The target is a DUF2255 family protein from Herbiconiux.

Target sequence: MNGWTADELDAIGASEELEISTLRADGTAHRFVPIWVVGLDGALYIRSSHGPESGWFRRAASAPHVIVRAGGVQREVVLRVAAPSATDIDRAYRDKYAVIGAAWIGDLLSPLASSTTREIVPTA

Starting minibinder sequence: SFSLEELKEAIRRFKEDKGAFSREELEEFYEEAYRFYTEGYDEEYEDDDELFEEIREFVRELKALLQ

Predicted structure:
């Protein structure tokens, strides 16, 4: 069980972007970075469209407790390896973004971006 | 694709005269600005809150114009 309420899933799923905030080495928070987010079977998933070398993903890979916000919801979460197949998560991205994100969806579906797929799971 | 410097120049030109650009130019600006706006592509840019807010506003204005 991922700990999201139905209302949270609805609010985040309806949002075009989710914002993620990671910590700097000195303990200060980075600015919230807008990213894309999809829901599948009661869980939420994120990717780095620029692959594993993006700043936020590198920081989250070493310190996976981060803050996310979208649709009036803000939660502390942990990132973990996604259990669903890449095909199922790709479909969720297409369903949400193929029209509104047509210029960018190809990056999200690339093997490089797919390799960064993470579930976000509430910790508090 | 735009470098960060090319994006900054596009923002400057847009602020000077928003009517100077074809729809195709505005679409290119939107696609490029949105790429910088999301994902924190450039570590140097991520640490510059004022630049980020300029990019965010550029994205919002372009989206409104292109509706």

Every structure and outcome described here comes from computation, and none has been measured.

The first variant makes the swap Tyr34→Trp in the binder's second helix, where the tyrosine hydrogen-bonds to target Glu17 and Trp36 and rests against Trp36 and Trp104. With tryptophan in place, predicted binding falls, and the starting design is kept. No reliable bound arrangement emerges. The larger ring may fit poorly between the target's tryptophans, and it lacks tyrosine's hydroxyl.

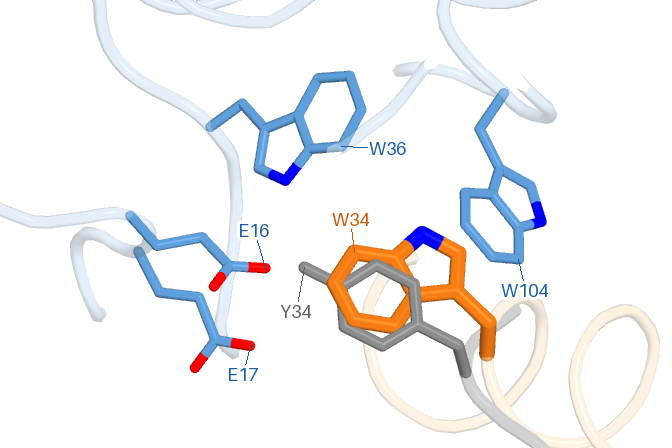
Tyr34→Trp is shown with the old side chain in gray, the new one in orange, and target Glu16, Glu17, Trp36 and Trp104 in blue. Only one of the repeated predictions is pictured each time, with dashes for its possible hydrogen bonds; some don't hold up in repeat predictions, and the text doesn't count them.

Tyr30→Ser changes a residue one turn earlier, which lies against target Trp104. With serine in place, the target is predicted to be engaged worse than by the starting design. The binder's placement is again uncertain, but serine is probably too small to cover the indole ring as tyrosine does.

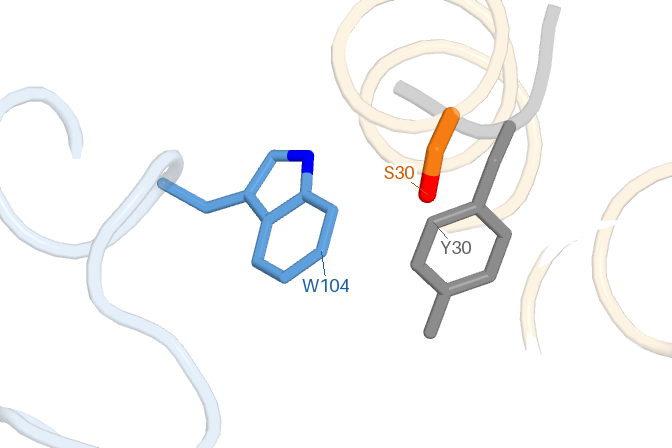
Tyr30→Ser is shown beside target Trp104.

Glu39→Asn alters the binder loop after the second helix. The glutamate pairs its backbone with that of target Pro34, lies along target Ser48, Ser49 and His50, and hydrogen-bonds to the target's Ser49 backbone and Trp56. Taken on its own, the swap appears to favor modelled binding, and it is carried forward. Asparagine keeps these contacts and adds a hydrogen bond to the side chain of target Ser49. A short amide that both donates and accepts may suit this polar site better than a carboxylate.

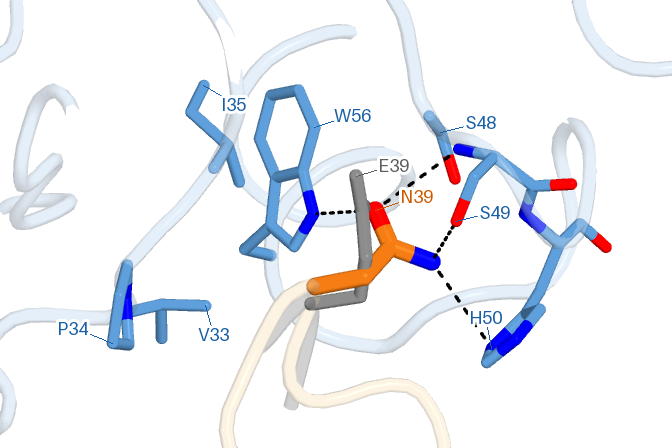
Glu39→Asn is shown among target Pro34, Ser48, Ser49, His50 and Trp56.

The next variant combines Glu31→Tyr, Tyr37→Phe and Arg56→Leu. Binder Glu31 sits against target Ala103 and Trp104, with a backbone hydrogen bond to the latter; binder Tyr37 covers target Pro34, and binder Arg56 has no lasting contact. With these swaps in place, predicted binding falls sharply. Tyr31 hydrogen-bonds to target His50 and Asp107, Phe37 stays on the proline, and Leu56 grazes it. The binder shifts and Asn39 loses its backbone pairing, a plausible cost that cannot be assigned to one swap.

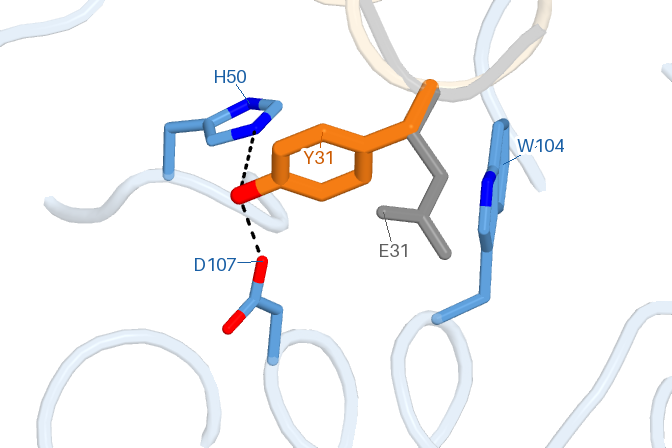
Glu31→Tyr is shown with target His50, Trp104 and Asp107, with the old binder overlaid on the new pose.

Thr38→Tyr enlarges a binder loop residue that only brushes target Glu17 and Pro34. With tyrosine in place, the target is engaged about as well in the model as by the best design so far, and threonine stays. The ring reaches target Ser49, Trp104 and Leu108 and hydrogen-bonds to Asp107, while binder Tyr37 gains contact with target Glu17. The contacts do not explain why these additions bring no benefit.

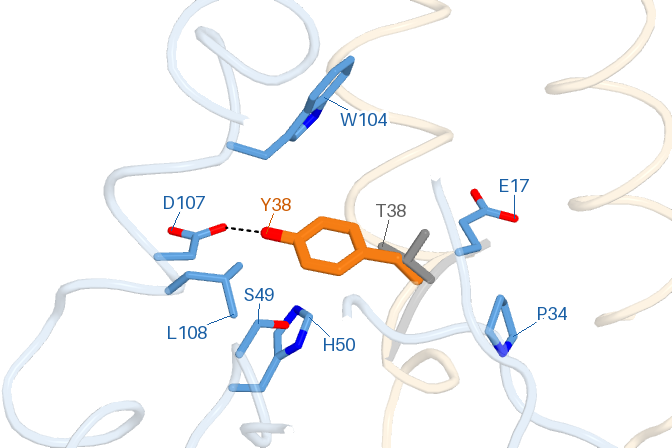
Thr38→Tyr is shown with target Glu17, Pro34, Ser49, Trp104, Asp107 and Leu108.

Tyr34→Phe, Asn39→His and Tyr41→Ala come together. Binder Tyr34 bonds to target Glu17 and Trp36, Asn39 occupies the site around target Ser49, and Tyr41 leans on target His50. Taken as a set, the swaps appear to strongly disfavor modelled binding. The binder moves, leaving Phe34 against target Trp104, His39 against target Ser54, and the Ala41 backbone bonded to target Arg31. Losing the hydrogen bonds at both 34 and 39 is a likely cause, though the effects are not separated.

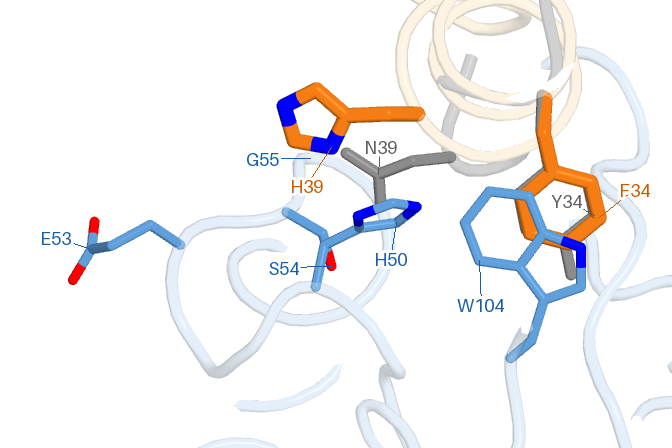
Asn39→His and Tyr34→Phe are shown with target His50, Ser54 and Trp104, with the old binder overlaid on the new pose.

Tyr41→Lys, in the loop, is joined by Glu43→Leu and Tyr45→Val in the third helix. The old residues respectively lean on target His50, form a salt bridge with target Arg58 and skim target Arg31. With these swaps in place, predicted binding rises, and all three enter the best design so far. Lys41 still meets the histidine, Leu43 makes only glancing contacts, and the Val45 backbone hydrogen-bonds to target Arg31. Binder Arg35 also gains a bond to the backbone of target Ala103. The segment may settle more comfortably, but no single swap can be credited.

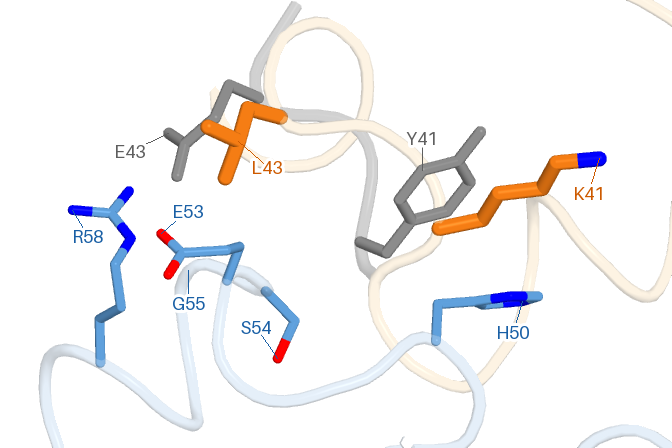
Glu43→Leu and Tyr41→Lys are shown with target His50, Glu53, Ser54, Gly55 and Arg58.

Phe52→Leu replaces a ring in the binder's fourth helix that presses against target Arg31 and Pro34. With leucine in place, the target is predicted to be engaged far worse than by the best design so far. Leucine only grazes target Arg31 and Phe32, and new contacts elsewhere do not compensate. A broad, flat ring probably spans the arginine and proline in a way leucine cannot.

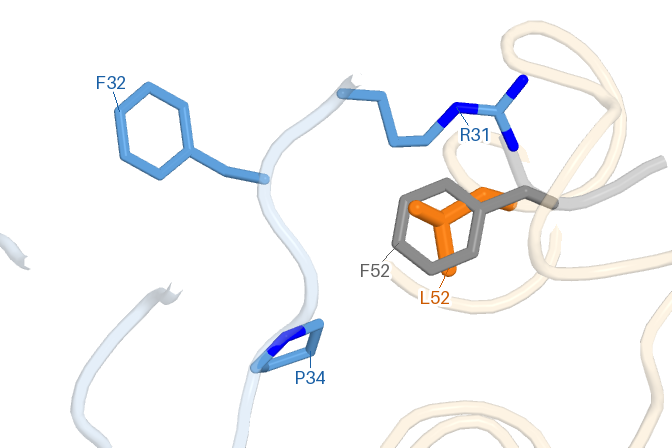
Phe52→Leu is shown with target Arg31, Phe32 and Pro34.

Another variant carries Val45→Tyr, Glu46→Ile and Phe52→Met. All three old residues contact target Arg31, and Glu46 also forms a salt bridge with target Arg59 and bonds to the target backbone at Gly55 and Trp56. Taken together, the swaps appear highly unfavorable to computed binding. The complex cannot be placed with confidence, so removal of the carboxylate and the phenyl ring is only a possible explanation.

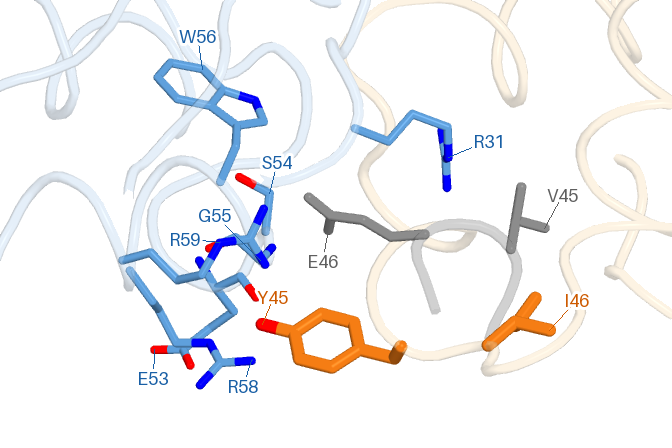
Glu46→Ile and Val45→Tyr are overlaid on the earlier design's pose, near target Arg31, Gly55, Trp56 and Arg59.

Glu31→Lys, Arg35→Ser and Asp49→Glu touch two regions. Binder Glu31 and Arg35 both contact target Ala103 and Trp104, Arg35 pairs with target Asp107, and binder Asp49 pairs with target Arg31. With these swaps in place, predicted binding falls. Lys31 keeps the backbone bond to target Trp104 and Ser35 hydrogen-bonds to that residue, but neither packs against it. Glu49 rests on target Arg31 without a salt bridge. Reduced packing and the lost charge pairs may each contribute.

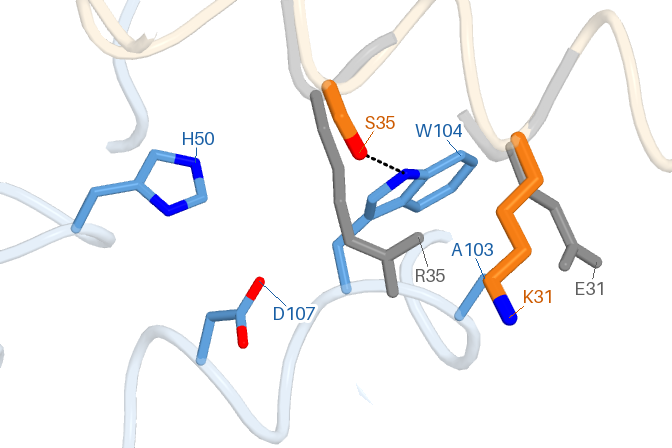
Arg35→Ser and Glu31→Lys are shown with target His50, Ala103, Trp104 and Asp107.

Arg35→Ser next appears with Tyr37→Trp and Lys63→Tyr. Binder Arg35 holds the target's Ala103 to Asp107 stretch, Tyr37 covers target Pro34, and Lys63 forms a salt bridge with target Glu16. With this set in place, modelled engagement is far worse than for the best design so far. No dependable docking is obtained. Removing the positive partners of target acids could be responsible, as could crowding at position 37.

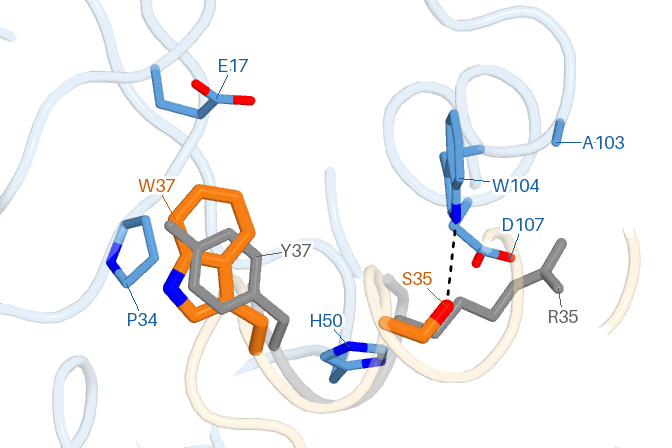
Arg35→Ser and Tyr37→Trp are shown with target Glu17, Pro34, Ala103, Trp104 and Asp107.

Tyr37→Ile changes only the second-helix residue lying over target Pro34. Taken on its own, the swap appears to disfavor predicted binding. Isoleucine scarcely reaches the proline, and binder Val45 loses its backbone bond to target Arg31. Proline often stacks well against aromatic faces, which a branched aliphatic side chain probably cannot imitate here.

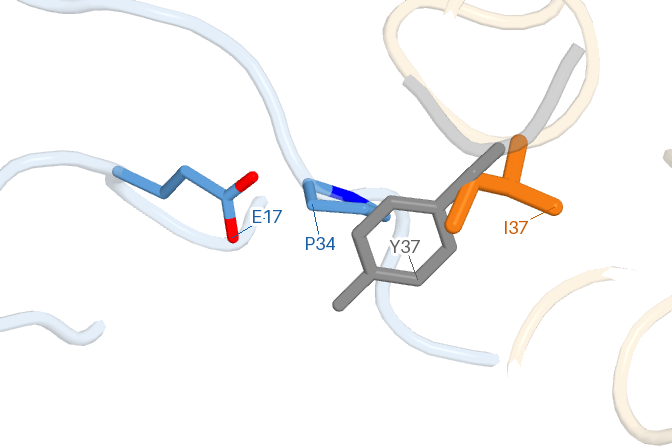
Tyr37→Ile is shown with target Glu17 and Pro34.

Glu31→Asp, Tyr37→Val and Lys41→Phe alter residues resting on target Ala103 and Trp104, on Pro34, and on His50, respectively. With these swaps in place, computed binding falls steeply. Asp31 touches target Trp104 but not Ala103, Val37 hardly meets the proline, and Phe41 stays on the histidine. Binder Tyr34, Thr38 and Asn39 also lose contacts, suggesting a general loosening whose source is not isolated.

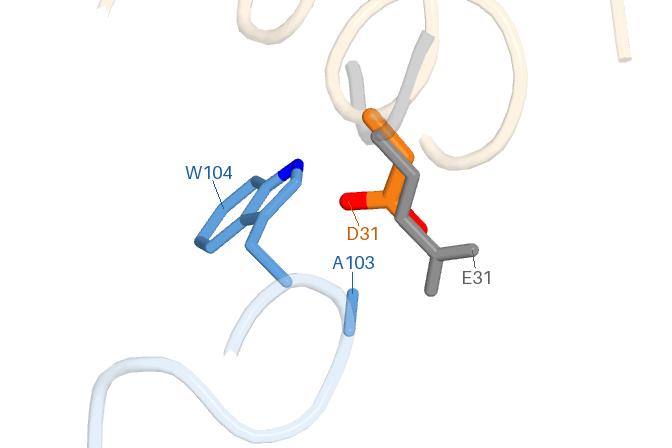
Glu31→Asp is shown with target Ala103 and Trp104.

Arg35→His is combined with Leu43→Ala and Asp48→Glu. Binder Arg35 contacts target Ala103, Trp104 and Asp107, whereas the other two only skim the target. Taken together, the swaps appear to weigh heavily against predicted binding. His35 remains on target Trp104, but loses the bond to Ala103 and exchanges the Asp107 salt bridge for a hydrogen bond. Ala43 has no steady contact and Glu48 stays marginal. Arginine's reach and charge may matter, although position 35 does not change alone.

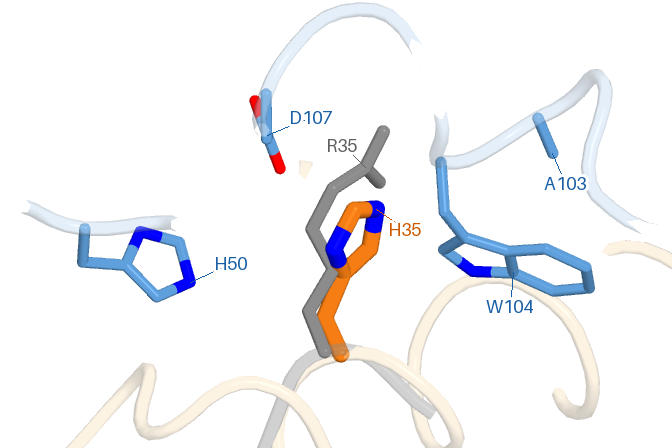
Arg35→His is shown with target His50, Ala103, Trp104 and Asp107.

Tyr37→Arg puts a flexible cation where the ring covers target Pro34. With arginine in place, predicted binding falls. It forms a salt bridge with target Glu17 but leaves the proline, while binder Lys63 loses its pairing with target Glu16 and binder Asn39 its bond to the target Ser49 side chain. As with isoleucine, giving up aromatic packing seems costly, even with a new charge pair in return.

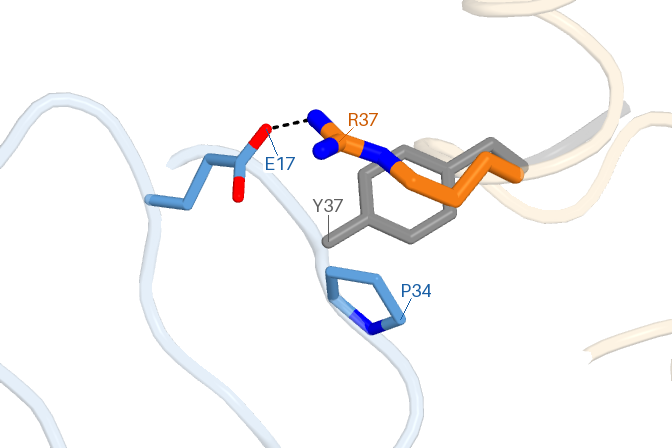
Tyr37→Arg is shown with target Glu17 and Pro34.

Glu46→Asp shortens the third-helix acid that contacts target Arg31, Gly55, Trp56 and Arg59. With aspartate in place, the target is predicted to be engaged better than by the best design so far, and the swap is adopted. Asp46 keeps the salt bridge to target Arg59 and the backbone bond to Arg31, while trading target Gly55 and Trp56 for packing and hydrogen bonds with His30. Binder Asn39 gains a bond to target His50. The shorter acid may let this helix sit closer to the target's His30 loop.

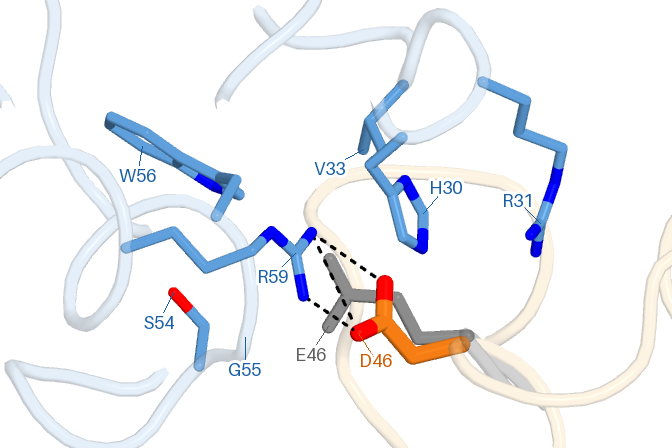
Glu46→Asp is shown with target His30, Arg31, Gly55, Trp56 and Arg59.

Glu31→Asp, now alone, shortens the acid lying against target Ala103 and Trp104. Taken on its own, it appears to strongly disfavor modelled binding. Aspartate retains the contact with target Ala103 and the backbone bond to Trp104, but no longer packs against the tryptophan. Binder Asn39 also loses bonds to target His50 and Trp56. Glutamate's extra methylene probably supplies useful nonpolar surface.

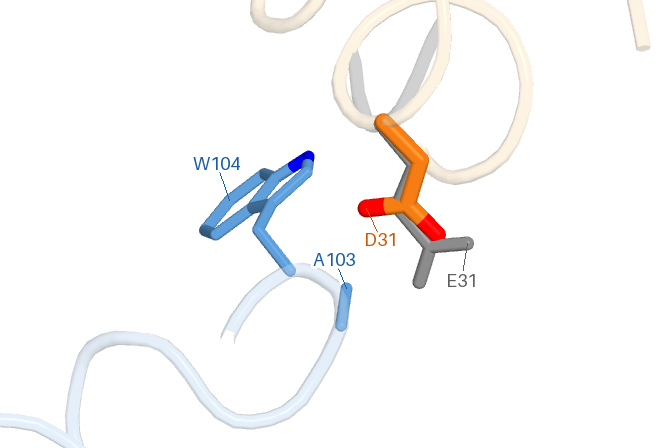
Glu31→Asp is shown beside target Ala103 and Trp104.

Lys41→Arg, Asp49→His and Lys63→Arg change the binder's partners for target His50, Arg31 and Glu16, respectively. With these swaps in place, predicted binding falls a long way. Arg41 stays on the histidine, His49 only brushes the arginine, and Arg63 pairs with target Glu17 instead. Binder Asp46 gains a salt bridge to target Arg31 but loses its bonds to target His30. This rearrangement of charge pairs may underlie the decline.

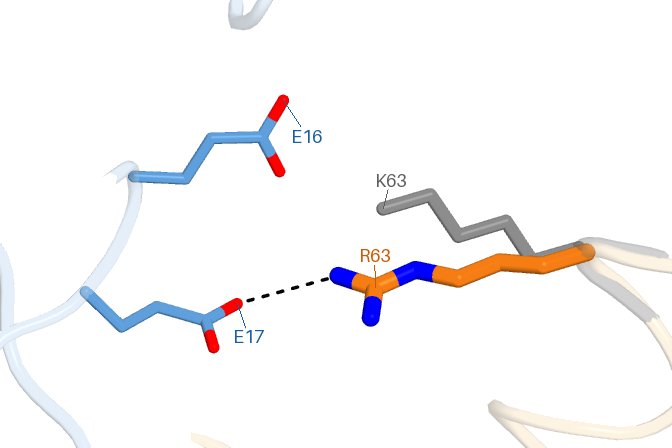
Lys63→Arg is shown with target Glu16 and Glu17.

Glu31→Ile places a nonpolar side chain where glutamate meets target Ala103 and Trp104. With isoleucine in place, predicted binding stays about level, and glutamate is retained. Isoleucine preserves the packing on both residues and the backbone hydrogen bond, though binder Asn39 loses its bond to target His50. Alongside the aspartate result, this suggests that packing matters more than charge at position 31.

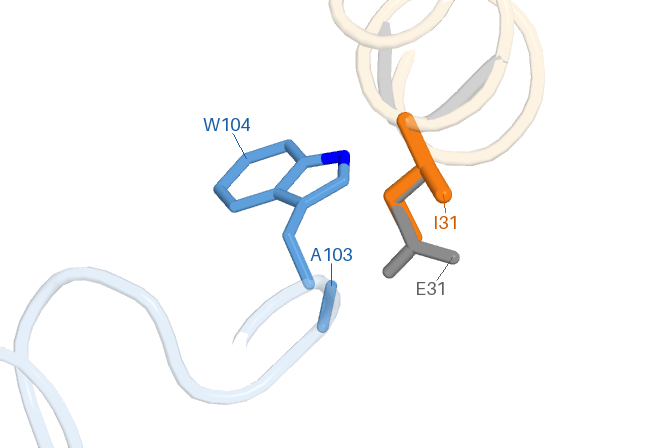
Glu31→Ile is shown with target Ala103 and Trp104.

The best design overall carries Glu39→Asn, Tyr41→Lys, Glu43→Leu, Tyr45→Val and Glu46→Asp. It is predicted to bind far better than the starting design, and its interface is modelled with confidence.

Final sequence: SFSLEELKEAIRRFKEDKGAFSREELEEFYEEAYRFYTNGKDLEVDDDDELFEEIREFVRELKALLQ

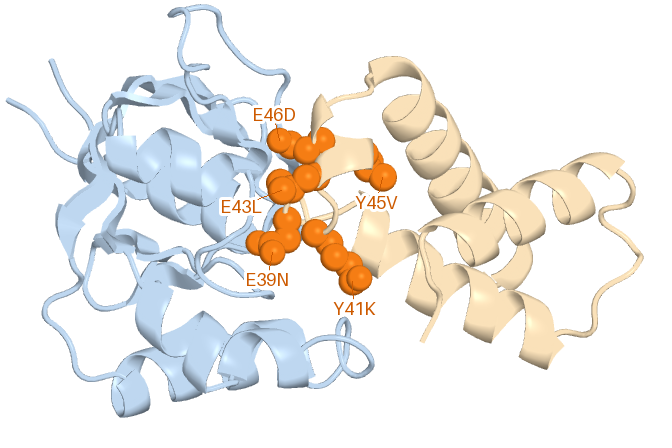
The final complex is shown with the target in pale blue, the binder in pale orange, and side chains that differ from the start as orange spheres.

The predictions favor a binder that covers the target's Trp104 and Pro34 with well-fitted rings. Binder Tyr30 and Tyr34 lie on the tryptophan, with Tyr34 also hydrogen-bonding to target Glu17 and Trp36. Binder Tyr37 and Phe52 lie on the proline, with Phe52 extending to target Arg31. Position 31 needs a side chain that packs against both target Ala103 and Trp104, as glutamate and isoleucine do.

Among polar residues, the predictions favor asparagine at 39 for the site around target Ser49, and aspartate at 46 between target His30 and Arg59. They also support keeping binder Arg35, Asp49 and Lys63 opposite target Asp107, Arg31 and Glu16, although this evidence, like that for binder Lys41, Leu43 and Val45, comes only from combined swaps. They disfavor removing the rings at 30, 37 or 52, enlarging 34 to tryptophan, and shortening 31 to aspartate. Added contacts alone do not ensure better predicted binding, especially when they displace existing packing or the hydrogen bonds of binder Asn39.